The target is NADP-reducing hydrogenase subunit HndB, from bacteria.

Target sequence: MGKITIEDLKKIKEKTAGIVSQREGKATVTIRVHMGECGIAAGSRDVMTALLEARAEAHRSDIMIVAAGCVEKCRNEPMITIEEKEKATVQYGNLNPEKARQIFTGHILDGRVQENFLMSGD

Starting binder sequence: GIEEAKEIIKELFEFMIENLKDEQYRKMAKRIYKLTQRQMKENENDEERFIDAIENVLDFAQFILEDNKDEEIKEEILILYLLLAIYYLDN

All structures and outcomes here are computed, not measured, and real binding may differ.

## Variant 1

What's the likely effect of M28L + L83N? Likely a large loss in binding, so both are dropped. Binder Met28, in helix 2, lies against target Arg45 and Met48, while Leu83, in helix 4, has no lasting target contact. The variant cannot be placed reliably on the target. A branched leucine may fit poorly, or polar asparagine may unsettle the binder's fold.

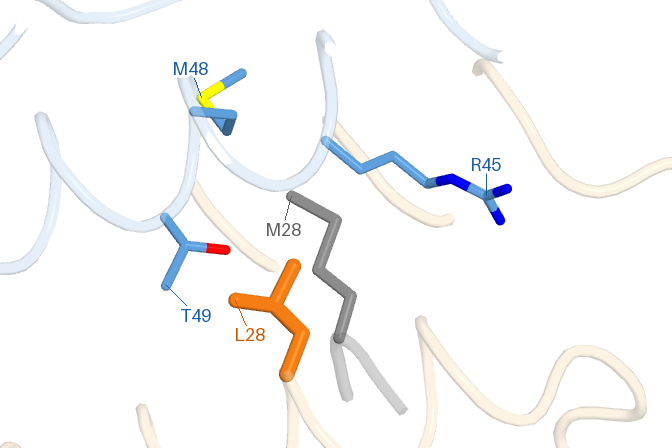
M28L beside target Arg45, Met48 and Thr49, with the old side chain gray, the new one orange and target residues blue. Only one of the repeated predictions is pictured each time, with dashes for its possible hydrogen bonds; the text counts only contacts that most of the models share.

## Variant 2

If I54V + E75L were adopted, would it be worth keeping? Yes, predicted binding improves, and both carry forward. Neither position, in helices 3 and 4, touches the target consistently before or after, and binder Leu78 loses contact with target Lys13. The contacts do not explain the gain.

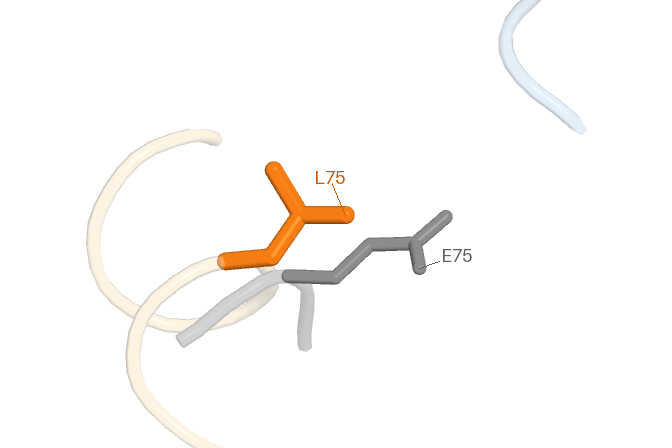
E75L, with no target residue near enough to draw.

## Variant 3

Is Q62M + F63Y neutral for binding? No, it is predicted to be very detrimental, and is discarded. In helix 3, Gln62 only grazes target Val66, but Phe63 nestles among target Met35, Arg45 and Met48. No dependable complex emerges for the variant. Tyrosine's hydroxyl may suit that largely greasy patch badly, though Met62 could also be responsible.

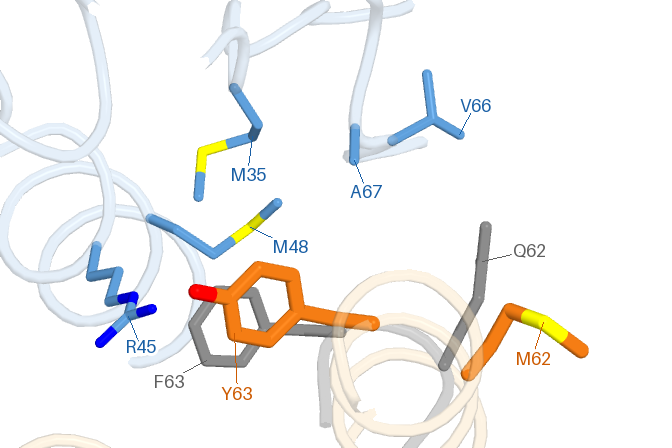
F63Y and Q62M near target Met35, Arg45, Met48 and Val66.

## Variant 4

Relative to the best design so far, does R49V + N56V + D67N bind more tightly or loosely? More loosely, by prediction, so it is set aside. Along helix 3, Val49 gains contact with target His59, but Val56 trades a hydrogen bond to target Arg55 for contact with target Ala56. Uncharged Asn67 gives up a salt bridge to target Arg45. The lost polar pairings may outweigh the added packing.

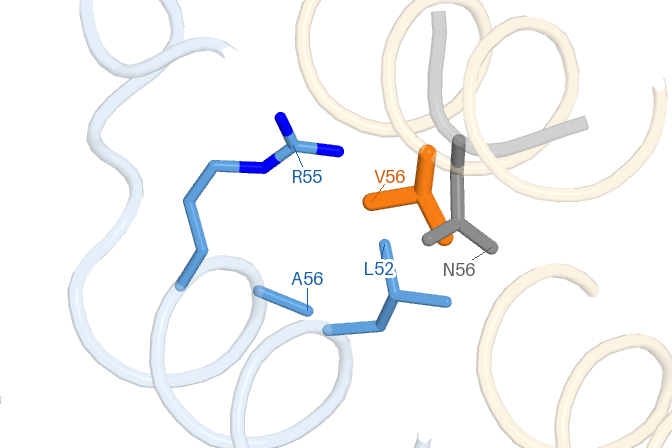
N56V beside target Leu52, Arg55 and Ala56.

## Variant 5

What should we expect from N56L + L82I + I86E + Y88L? Likely a gain in binding, and all four are kept. In helix 4, Ile82 reaches target Ile12, Lys15 and Ile19, where leucine met Ile12 and Thr16. Glu86 turns simple contact with target Lys15 into a salt bridge, while Leu88 mostly withdraws from target Arg23. In helix 3, Leu56 swaps the bond to target Arg55 for packing against target Leu52. Hydrophobic fit and charge pairing may both help.

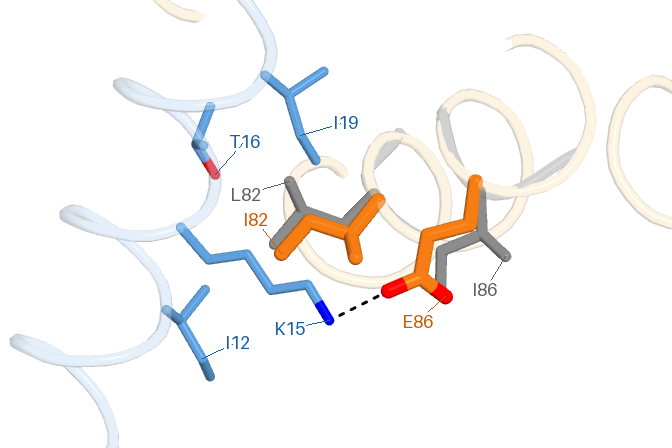
L82I and I86E near target Ile12, Lys15, Thr16 and Ile19, with the old binder laid onto the new pose.

## Variant 6

Would L75I + L89D be worth adopting? Not especially; predicted binding barely changes, and neither is kept. In helix 4, position 75 shifts from target Ile4 to Leu9, exchanging one hydrophobic partner for another. Asp89 loses leucine's contact with target Ile19 and only skims Gln22 and Lys26, with no evident net cost.

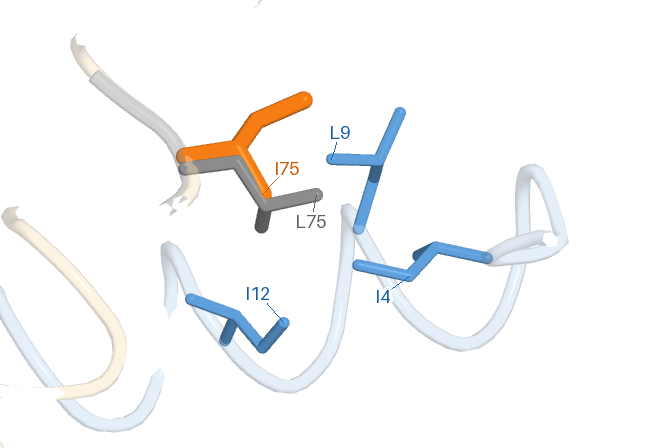
L75I among target Ile4, Leu9 and Ile12.

## Variant 7

Is Q39E + D52S + L56N a neutral change? No, it is predicted to be beneficial, and becomes the best design so far. Glu39, in helix 2, hydrogen-bonds to target His59 instead of the backbone of target Ala56. In helix 3, the smaller Ser52 trades a bond to target Ser61 for one to the Arg60 backbone. The restored Asn56 bonds to target Arg55 while still touching target Leu52. This polar network plausibly suits the target's helix end and adjoining loop.

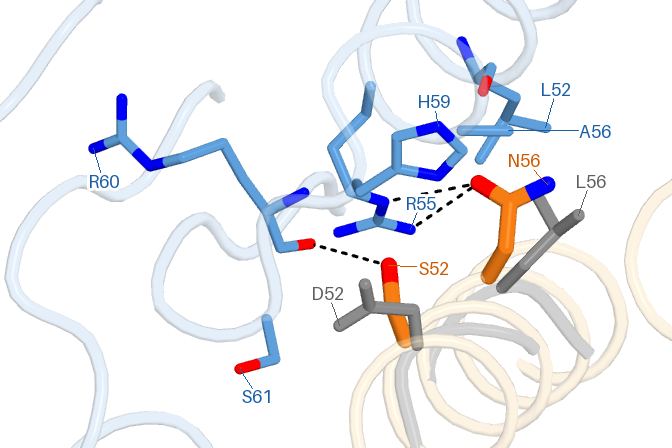
D52S and L56N near target Leu52, Arg55, His59, Arg60 and Ser61.

## Variant 8

Is R49K + F63L a tighter or looser binder than the best design so far? Tighter, in the model, so both helix 3 changes stay. Lys49 keeps arginine's positive charge and its contact with target His59. Leu63 retains target Met48 but lets go of Met35 and Arg45. With less contact than before, the gain has no obvious explanation.

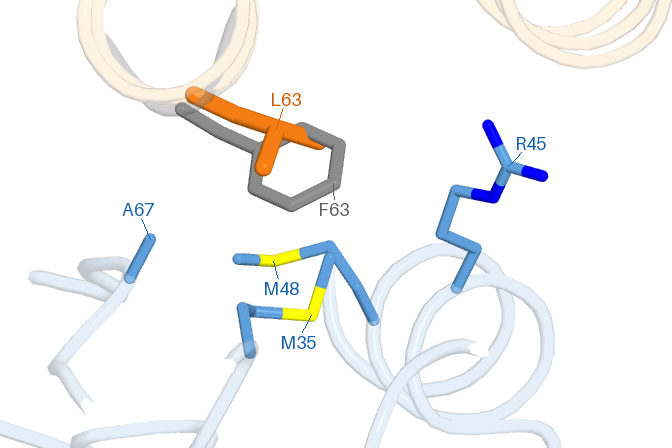
F63L near target Met35, Arg45 and Met48.

## Variant 9

What's the likely effect of L35V + D67M? Likely a gain in binding, and both carry forward. In helix 2, the shorter Val35 keeps target Ala56 and releases Glu53, while nearby binder Arg38 gains a salt bridge to target Glu57. In helix 3, Asp67 had come to merely brush target Ile40, whereas Met67 rests against target Met35. A closer helix fit or the new hydrophobic pairing could account for it.

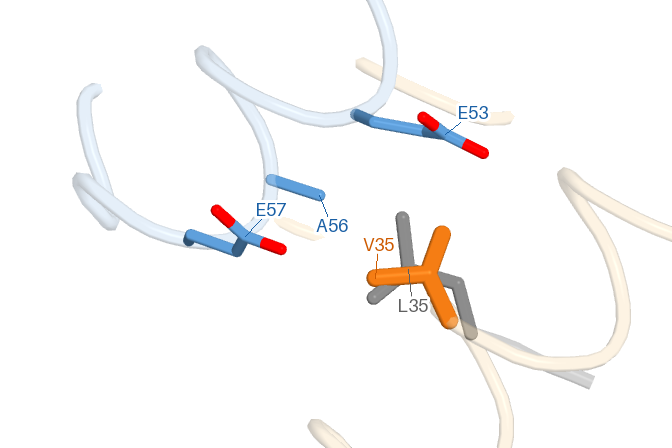
L35V beside target Glu53, Ala56 and Glu57.

## Variant 10

If E11I + L63F were adopted, would it pay off? Not especially; predicted binding is about the same, so neither stays. Position 11, in helix 1, has no steady target partner either way. Phe63 adds target Met35 and Ala67 to leucine's contact with Met48, yet the broader reach brings no apparent benefit.

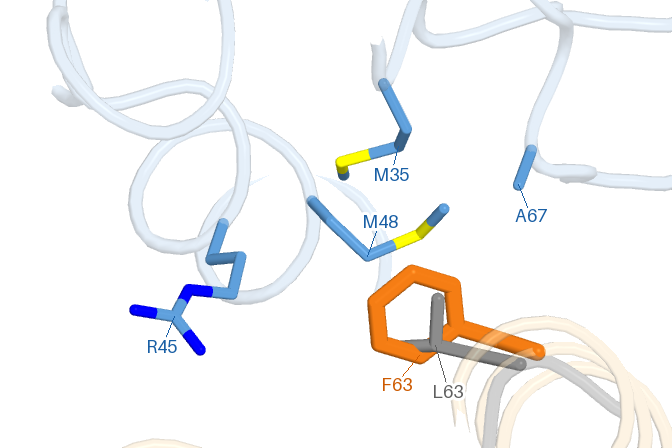
L63F near target Met35, Met48 and Ala67.

## Variant 11

Is Y25F + E76I + L88R + L89K neutral for binding? No, the prediction is a severe loss, and all are dropped. Beforehand, Tyr25 in helix 2 leans on target Arg45. In helix 4, Glu76 meets target Met1, Leu88 grazes Arg23, and Leu89 covers Ile19 and Gln22. The variant yields no trustworthy complex. Two new positive charges near target Arg23 and Lys26 may be repelled, but no change is tested alone.

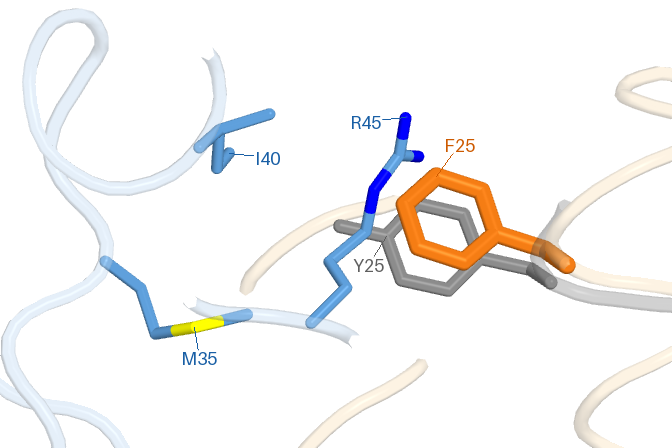
Y25F near target Met35, Ile40 and Arg45, with the variant laid onto the earlier design's pose.

## Variant 12

Does L58V + L75Q bind more tightly or loosely than the best design so far? More loosely, the model suggests, so it is not kept. Val58, in helix 3, still touches target Arg23, and Gln75, in helix 4, still touches target Ile4. However, binder Glu55 loses a backbone hydrogen bond with target Arg23. Valine may support the helix less well, and polar glutamine may be a poorer partner for isoleucine.

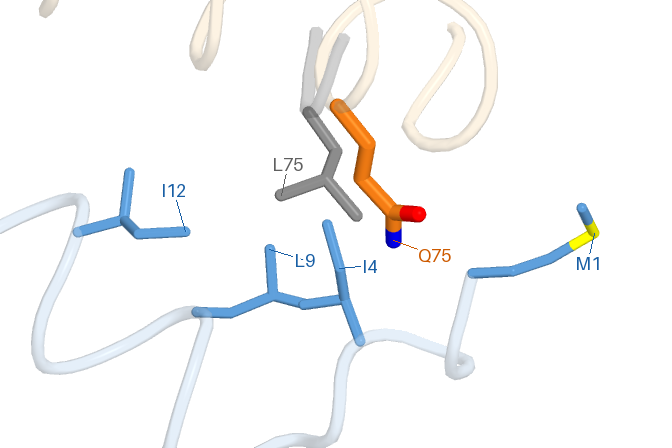
L75Q near target Met1, Ile4, Leu9 and Ile12.

## Variant 13

What is Y25F + Q62L likely to do? Likely weaken binding, so both are discarded. Phe25 preserves the ring's contact with target Arg45. Leu62 stays against target Val20 but cannot make glutamine's hydrogen bond to target Arg23. That bond is a plausible cause, although the missing tyrosine hydroxyl may matter too.

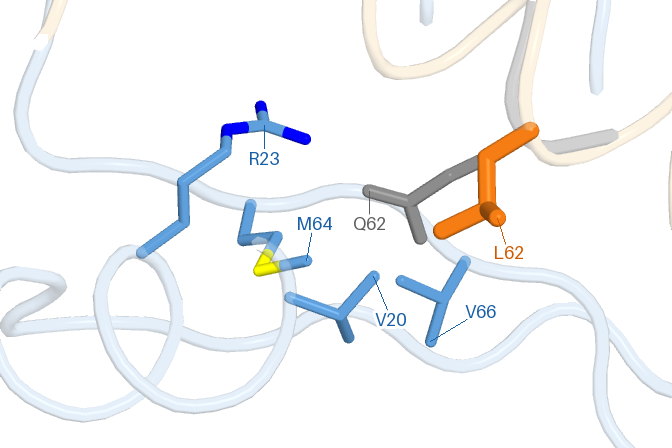
Q62L beside target Val20 and Arg23.

## Variant 14

Would Q62G + E76I + L78A + Y81A be worth keeping? No, predicted binding declines sharply. All four positions lose steady contact: Gln62 with target Val20 and Arg23, Glu76 with Met1, Leu78 with Ile12 and Thr16, and Tyr81 with Thr16, Ile19 and Arg23. Glycine and alanine probably leave the target's hydrophobic helix face uncovered, and two hydrogen bonds to Arg23 disappear.

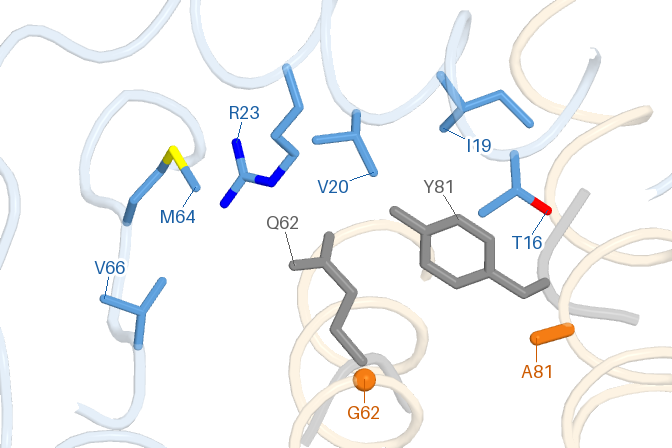
Y81A and Q62G near target Thr16, Ile19, Val20 and Arg23.

## Variant 15

Is D59Y + I82V a neutral change? No, it is predicted to be detrimental, and is left behind. Binder Asp59, in helix 3, forms salt bridges with target Arg23 and Arg55 and bonds to the Ile65 backbone. Tyrosine loses all three, merely lying against target Arg23 and Ser61. The shorter Val82 no longer reaches target Ile19. Losing the charge between two arginines seems the likelier cause.

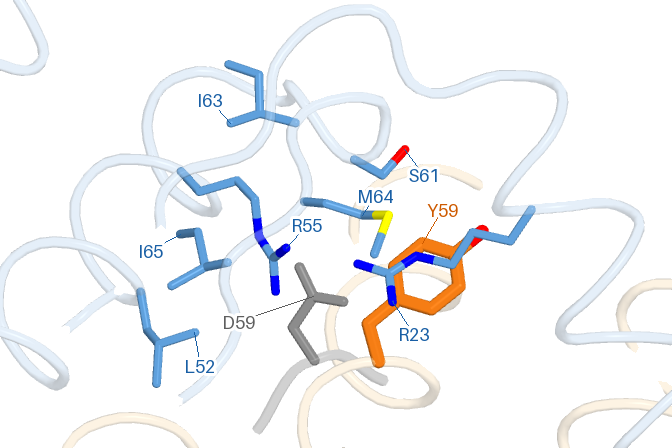
D59Y near target Arg23, Arg55, Ser61 and Ile65.

## Variant 16

Compared with the best design so far, is E39K + K49E + E76F tighter or looser? Looser, as modelled, so none is adopted. Lys39 loses the hydrogen bond to target His59, and Glu49 makes one instead. Binder Ser52 loses some packing against that loop, and Phe76 leaves target Met1. Moving the acid to position 49 apparently does not make up for the losses.

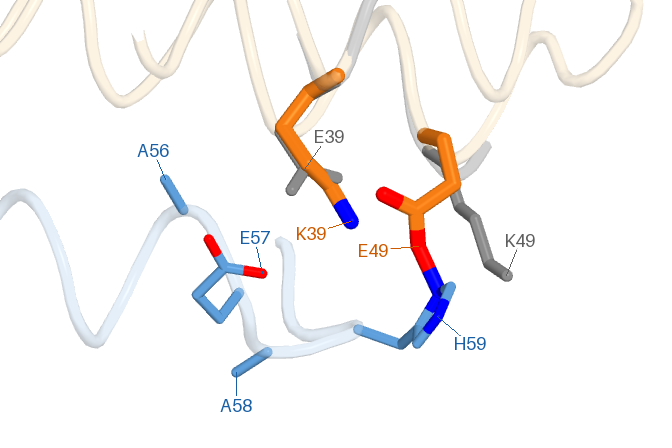
E39K and K49E near target Ala56, Glu57 and His59.

## Variant 17

What's the likely effect of N45G + L63F? Likely no real change in binding, so neither is kept. Binder position 45 lies in a loop without lasting target contact. Phe63 again adds target Met35 and Ala67. This second neutral result suggests that either leucine or phenylalanine can serve here.

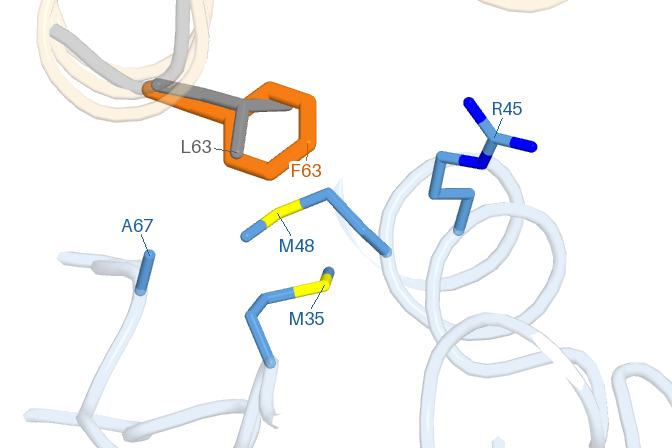
L63F among target Met35, Arg45, Met48 and Ala67.

## Variant 18

If E86V + L89E were adopted, would it be worth keeping? No, predicted binding declines. In helix 4, Val86 abandons the salt bridge to target Lys15, and Glu89 loses target Ile19 and only brushes Gln22. Since an acid at 89 was tolerated in variant 6, the salt bridge is the stronger suspect.

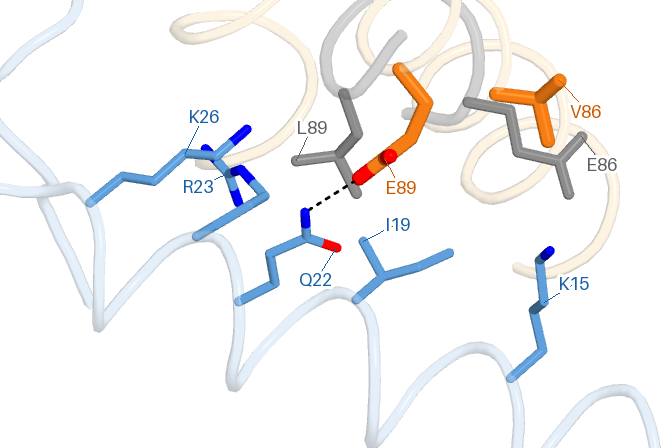
L89E and E86V near target Lys15, Ile19 and Gln22.

## What does this target want from a binder?

Variant 9 is the best design overall, predicted to bind far better than the start. It carries L35V + Q39E + R49K + D52S + I54V + F63L + D67M + E75L + L82I + I86E + Y88L.

Final sequence: GIEEAKEIIKELFEFMIENLKDEQYRKMAKRIYKVTQREMKENENDEEKFISAVENVLDFAQLILEMNKDEEIKLEILILYILLAEYLLDN

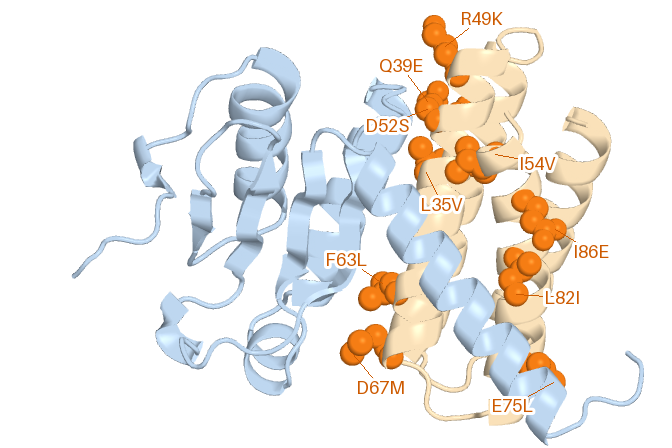
The final complex, with the target pale blue, the binder pale orange and side chains that differ from the start as orange spheres.

Changes always came in groups, so individual preferences are inferred. The predictions favor hydrophobic cover for target Ile4, Ile12 and Ile19 from binder Leu75, Leu78, Tyr81 and Ile82. They also favor covering target Met35 and Met48 with Met28, Met67 and leucine or phenylalanine at 63.

Around these patches, they favor complementary polar groups: binder Asp59 between target Arg23 and Arg55, Gln62 and Tyr81 bonding to Arg23, and Glu86 facing Lys15. Binder Asn56 suits target Arg55, while Glu39 and a small Ser52 suit the loop around target His59.

The predictions argue against stripping those charges and hydrogen bonds, or shrinking positions 78 and 81. More tentatively, they disfavor tyrosine at 63 and positive charges at 88 and 89.